Scientist: What is the target, and where does the binder sit?

Colleague: It is DecR, a DNA-binding transcriptional activator. The site spans an exposed strand, a neighboring helix and nearby loops. All structures and outcomes here are computed, and none is confirmed by experiment.

Scientist: The target sequence is: MAVMEKIFLPEGRMPDKIDLKLLAMLQQDCTTSLQVLADAVNLTTTPCWKRLKKLEEDGIIRGRVALLDNEKLGLSLTAFMFVKTTQHSKAWYQEFVSVVQSMPEVMGFYRMAGEYDYLLRIQVADMKSYDAFYKRLVNGVTGLIDVTSSFAMEEIKYTTALPVGP

The starting minibinder, 90 residues long, is our first baseline: GTFTRSVSPSFDPENQNLRVEIRNTLDDRRSPEERIRAYREAIAELRRRIAELRRIKGDPRIEEFARQLVDLLHDWIEEARAEAAAEAAR

Structure prediction before any mutation:
Amino acid sequence: MAVMEKIFLPEGRMPDKIDLKLLAMLQQDCTTSLQVLADAVNLTTTPCWKRLKKLEEDGIIRGRVALLDNEKLGLSLTAFMFVKTTQHSKAWYQEFVSVVQSMPEVMGFYRMAGEYDYLLRIQVADMKSYDAFYKRLVNGVTGLIDVTSSFAMEEIKYTTALPVGP
Amino acid sequence: GTFTRSVSPSFDPENQNLRVEIRNTLDDRRSPEERIRAYREAIAELRRRIAELRRIKGDPRIEEFARQLVDLLHDWIEEARAEAAAEAAR
Repeated sequence: MAVMEKIFLPEGRMPDKIDLKLLAMLQQDCTTSLQVLADAVNLTTTPCWKRLKKLEEDGIIRGRVALLDNEKLGLSLTAFMFVKTTQHSKAWYQEFVSVVQSMPEVMGFYRMAGEYDYLLRIQVADMKSYDAFYKRLVNGVTGLIDVTSSFAMEEIKYTTALPVGP
Repeated sequence: GTFTRSVSPSFDPENQNLRVEIRNTLDDRRSPEERIRAYREAIAELRRRIAELRRIKGDPRIEEFARQLVDLLHDWIEEARAEAAAEAAR
């Protein structure tokens, strides 16, 4: 509705420099108070709040969450699983997606353009947990012909912060 | 067919890194005995690497991963033995 008509209104196109500054600050600490955000962009709180609300309504801000330390929680193993399948129908795809999306170990799930059909990034405690996850995956889905896993020895950088400005 | 797992660990001396992929395919035609032999060879390689890492006080994350993989390979050996026993009982 509003999104469909918004492409003809200049103010509804892209975040401006003020919006990008607010987004950058929120990506660093989403508990930053409205007053601090407003001061940083030289606004009073009401117009700042309206900008933030618009960013949420437009879906640019998708949510606010706490970021957790996986090592301190005993989730020390990151694996990347590459999947090949003989199945390419829409019905199979919907079932496969439904199964994988239900698995809390899956941190990322991508349909690939290449030799493998899908890539999963999973977070588990250890190699036995990885193997248990693998068994659940292959028992929950038909048509998988190759599941190849690689393991991260060190997480040198991982961030949710999008590069939205200077 | 049945998914079977294989791993061929190797050490990259230039980067002092353990290289491991676990491949799981439907068309693996190796017998349980052949798979057990491959798993034991992988364990032997990993144990050599663990000993070397301990001696030189190498990266403890690589050592821990290698040790956990050894434990998992022992589980895979027991699974293959159970598979062989079930086949023989038919």

What does p.Arg61Trp do in the binder's second helix?

Colleague: It is predicted to be damaging. Arg61 forms a salt bridge with target Glu154, whereas tryptophan lies against target Ala152 and Met153. The new packing apparently cannot make up for the lost charge pair.

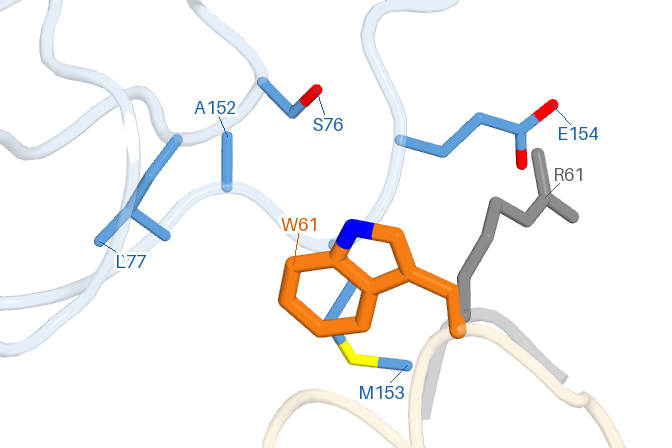
Replacement p.Arg61Trp near target Ala152, Met153 and Glu154, with the old side chain gray, the new one orange and target residues blue. The close-ups each come from a single predicted structure, whose polar contacts are dashed; the text goes by what most predictions agree on, which may be fewer bonds.

Scientist: And p.Phe65Val, one turn along?

Colleague: Predicted affinity falls. The phenylalanine ring reaches a hydrophobic patch of target Leu77, Met127, Phe151 and Met153. Valine keeps only Met153 and seems too short to fill the space, although binder Leu69 now meets target Met127.

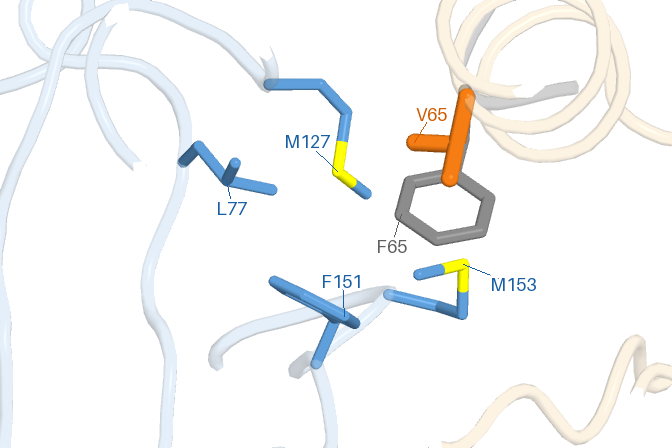
Replacement p.Phe65Val with target Leu77, Met127, Phe151 and Met153.

Scientist: What about p.Ile22Phe in the fourth strand with p.Gln68Glu in the second helix?

Colleague: This mutant is less likely to bind, by the model. Phe22 adds contacts with target Met127 and Ser149, and Glu68 keeps glutamine's contacts. However, binder Phe3 leaves target Ile145, and binder Asn24 loses its side-chain hydrogen bond to target Val147. Neither replacement can be blamed alone.

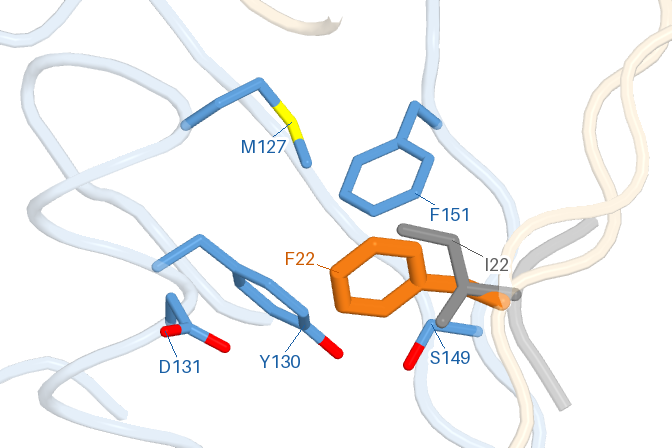
Replacement p.Ile22Phe with target Met127, Tyr130, Ser149 and Phe151.

Scientist: How do p.Leu72Asn and p.Asp75Gln fare together in that helix?

Colleague: They are predicted to be tolerated, with no real gain, so the baseline stays. Leu72 rests against target Met127 and Asp131; asparagine keeps only Met127, adding a hydrogen bond to its backbone. Gln75 gives up a salt bridge to target Lys128, which may be dispensable or offset by that bond.

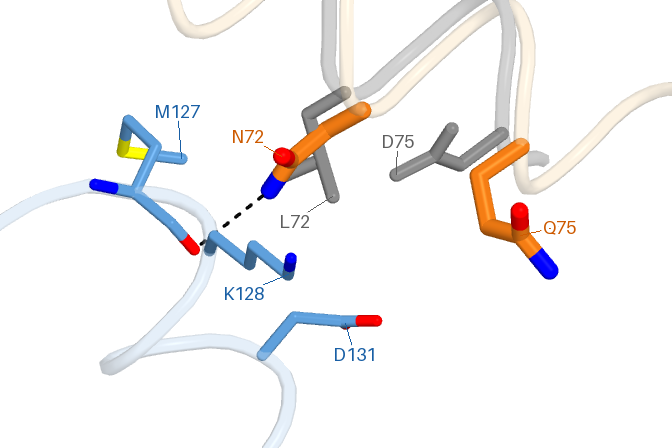
Replacements p.Leu72Asn and p.Asp75Gln with target Met127, Lys128 and Asp131.

Scientist: What happens with p.Asn24Ser in the fourth strand?

Colleague: Predicted affinity rises, and this mutant becomes the baseline. Serine keeps the packing against target Tyr134 and Val147 and the backbone pairing with Val147. Its side chain hydrogen-bonds to Tyr134, where asparagine's reaches the Val147 backbone. A small hydroxyl group probably fits better between the target's helix and strand.

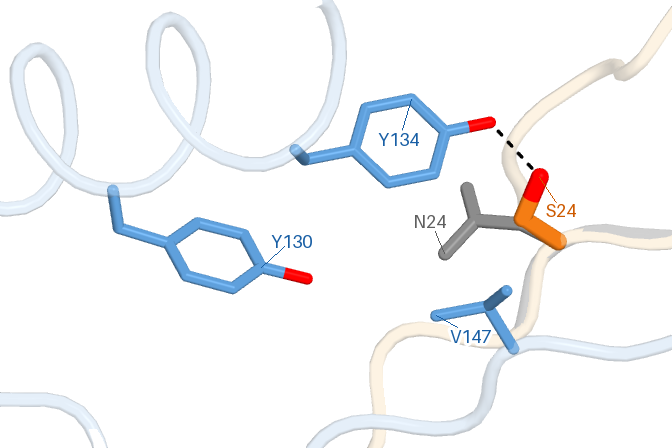
Replacement p.Asn24Ser with target Tyr130, Tyr134 and Val147.

Scientist: And p.Thr25Val beside it, with p.Trp76Phe in the second helix?

Colleague: The predicted effect is positive, so both join Ser24 in the baseline. Like threonine, Val25 only grazes target Ile145 and Asp146. Phe76 loses tryptophan's hydrogen bond to target Asp131 and hardly reaches that residue. Valine generally suits strands, but the contacts do not explain the gain or show which replacement supplies it.

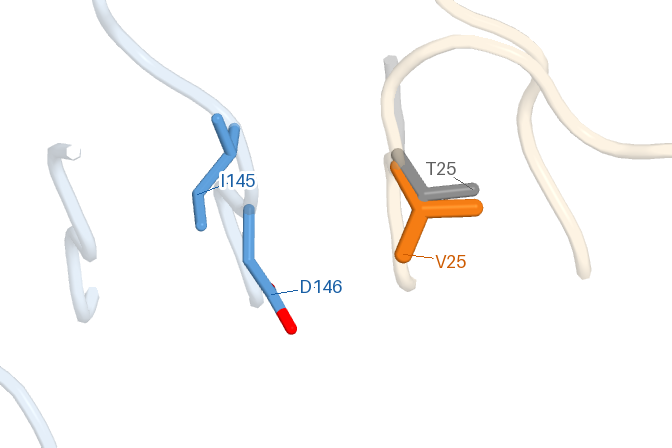
Replacement p.Thr25Val with target Ile145 and Asp146.

Scientist: What of p.Arg5Met in the first strand, combined with p.Ser24Tyr?

Colleague: The pair is predicted to be strongly deleterious. Methionine loses arginine's salt bridge to target Asp131 and its packing against Tyr134. Tyr24 meets target Tyr130 and Tyr134 but lacks serine's hydrogen bond to the latter. Binder Leu26 also loses its backbone pairing with target Ile145. Lost charge and added bulk may both contribute.

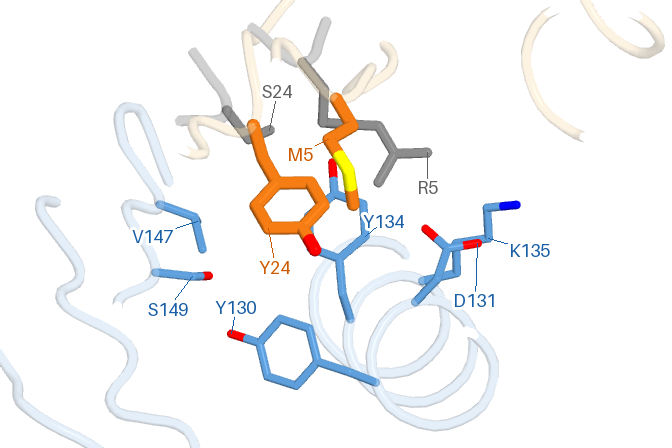
Replacements p.Ser24Tyr and p.Arg5Met with target Tyr130, Asp131 and Tyr134.

Scientist: How does p.Phe65Asn compare with the baseline?

Colleague: Its predicted effect is negative. Asparagine only brushes target Leu77, Met127 and Met153 and misses Phe151, while binder Leu72 loses contact with Met127. A short polar amide seems a poor match for this oily surface.

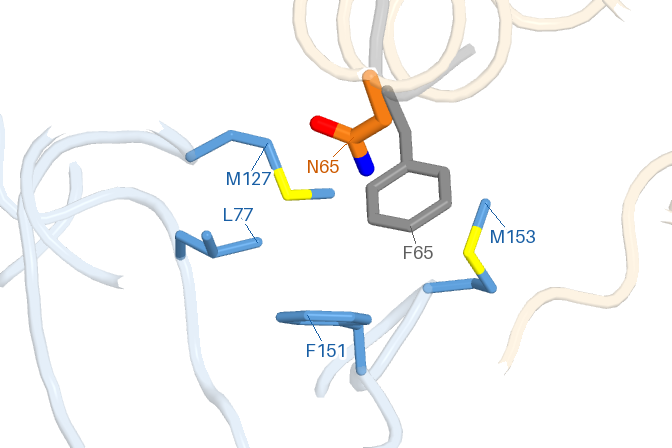
Replacement p.Phe65Asn with target Leu77, Met127, Phe151 and Met153.

Scientist: What does p.Ser24Ile do?

Colleague: Predicted affinity falls sharply. Isoleucine keeps the backbone pairing with target Val147 and also reaches Val138, but has no hydroxyl to offer target Tyr134. Binder Phe3 loses target Leu144 and Ile145, suggesting that a branched side chain here crowds its neighbors.

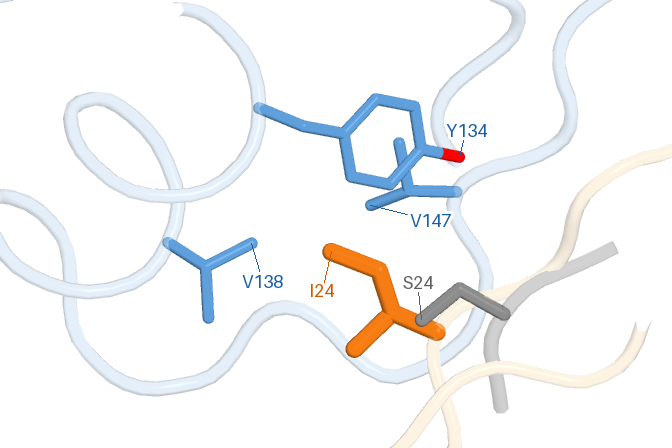
Replacement p.Ser24Ile with target Tyr134, Val138 and Val147.

Scientist: And the strand replacements p.Arg5Ile and p.Leu26Met together?

Colleague: By the model, this mutant is far less likely to bind. Ile5 makes no lasting contact, so the salt bridge to target Asp131 disappears. Met26 still lies against target Ile145 but lacks leucine's backbone hydrogen bond to it. Either loss could matter.

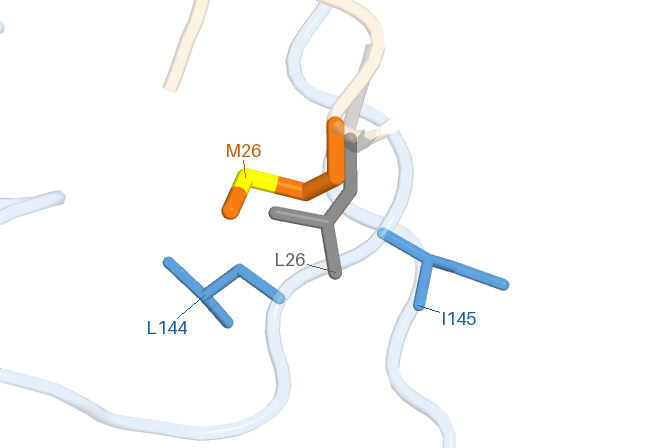
Replacement p.Leu26Met with target Leu144 and Ile145.

Scientist: What about p.Phe76His in the second helix?

Colleague: It is predicted to be severely damaging. Both rings make only glancing contact with target Asp131, so the contacts do not explain it. The more polar histidine might unsettle the binder's own packing, but that is conjecture.

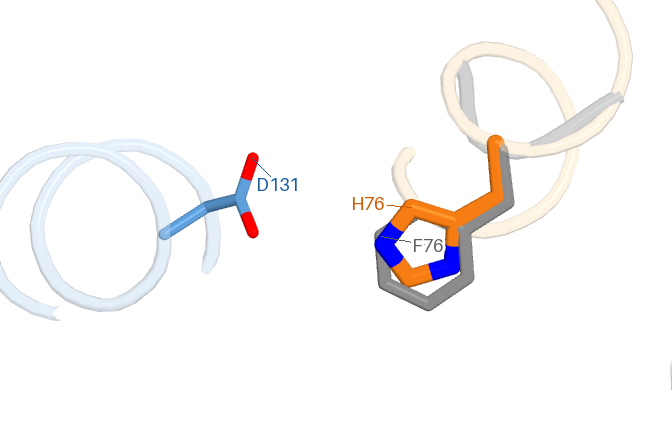
Replacement p.Phe76His with target Asp131.

Scientist: How does p.Arg5Phe fare with p.Ile62Arg in the second helix?

Colleague: The predicted effect is strongly negative. Phe5 lies against target Tyr134 and Lys135 but cannot form arginine's salt bridge with Asp131. Arg62 touches target Met153, as isoleucine does, while bringing charge beside a hydrophobic side chain. Target Ile145 also loses its contact with binder Phe3 and its backbone bond with binder Leu26. The two replacements' effects cannot be separated.

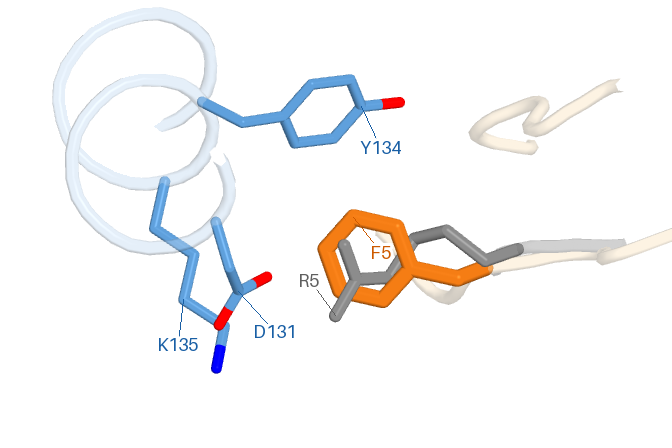
Replacement p.Arg5Phe with target Asp131, Tyr134 and Lys135.

Scientist: And p.Phe3Leu in the first strand, with p.Gln68Asn?

Colleague: Together they are predicted to be about neutral, and the baseline is unchanged. Leucine covers the same target residues as phenylalanine, Val138, Leu144 and Ile145, so an aromatic ring may be unnecessary. Asn68 still touches target Met127 but loses glutamine's hydrogen bond to its backbone.

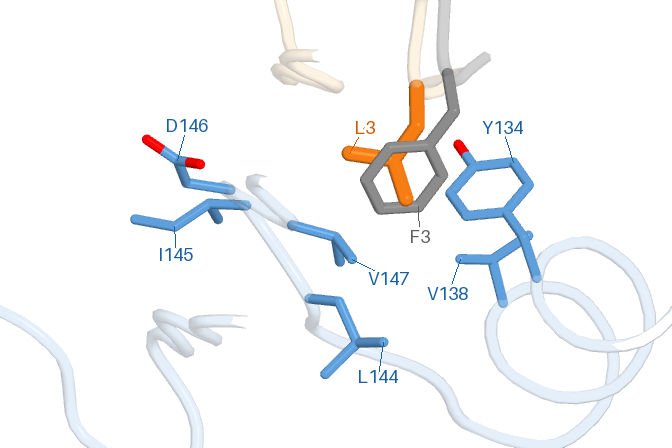
Replacement p.Phe3Leu with target Val138, Leu144 and Ile145.

Scientist: What happens with p.Phe65Gln?

Colleague: It is predicted to be deleterious. Glutamine merely skims target Leu77, Met127 and Met153 and loses Phe151. Like valine and asparagine, it probably lacks the broad hydrophobic face this patch favors.

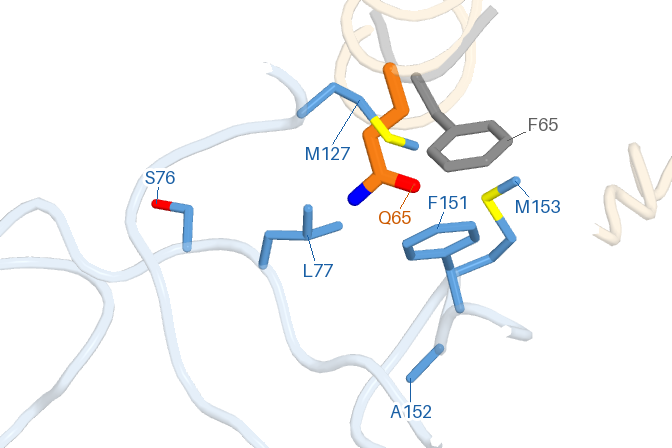
Replacement p.Phe65Gln with target Leu77, Met127, Phe151 and Met153.

Scientist: And p.Glu21Ile, in the loop before the fourth strand?

Colleague: Predicted affinity falls steeply. Glutamate rests against target Thr148, whereas isoleucine makes only faint contact with Thr148 and Ser149. So small a change in contacts does not fully explain the size of the drop.

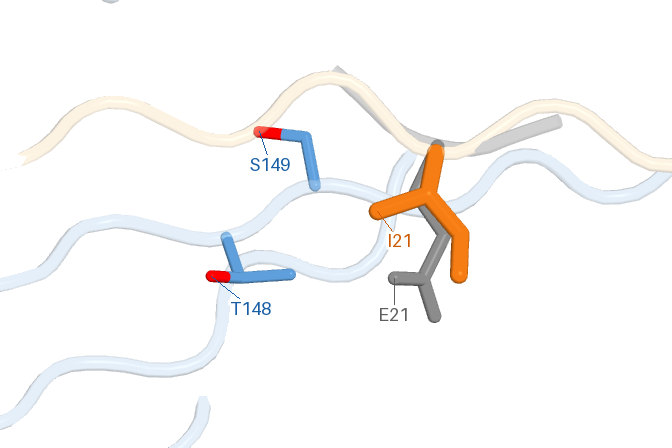
Replacement p.Glu21Ile with target Thr148 and Ser149.

Scientist: Which design comes out best overall?

Colleague: The one carrying p.Asn24Ser, p.Thr25Val and p.Trp76Phe. It is predicted to be far better than the start, and its interface is modelled with confidence.

Its sequence is: GTFTRSVSPSFDPENQNLRVEIRSVLDDRRSPEERIRAYREAIAELRRRIAELRRIKGDPRIEEFARQLVDLLHDFIEEARAEAAAEAAR

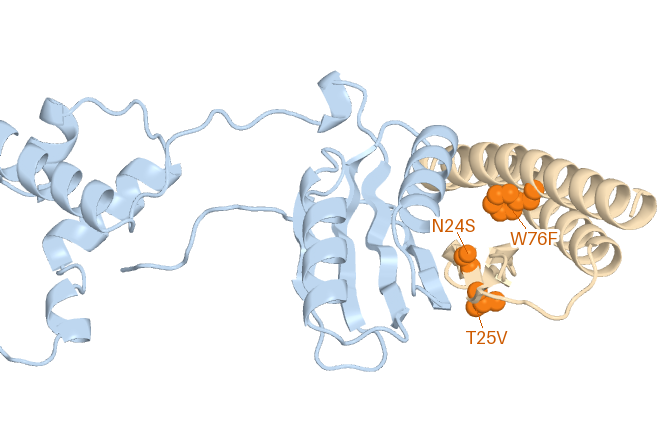
The whole final complex, with the target pale blue, the binder pale orange and the side chains from p.Asn24Ser, p.Thr25Val and p.Trp76Phe as orange spheres.

Scientist: So what does this target want from a binder?

Colleague: The predictions favor a strand that pairs with the target's own, joining the backbones of binder Ile22, Ser24 and Leu26 to target Ser149, Val147 and Ile145. Position 24 does best with a small side chain that hydrogen-bonds to target Tyr134. On the binder's helix, they favor a large hydrophobic ring at 65, over target Leu77, Met127, Phe151 and Met153, and arginine at 61, opposite target Glu154.

Binder Arg5, facing target Asp131, looks worth keeping, though every mutant lacking it carries a second replacement. Binder Glu21 and Phe76 are favored for less obvious reasons. Paired replacements suggest some freedom at binder positions 68, 72 and 75, and room for phenylalanine or leucine at 3.

The predictions argue against bulk at binder position 24, small or polar residues at 65, isoleucine at 21, histidine at 76, and giving up the salt bridges at 5 and 61.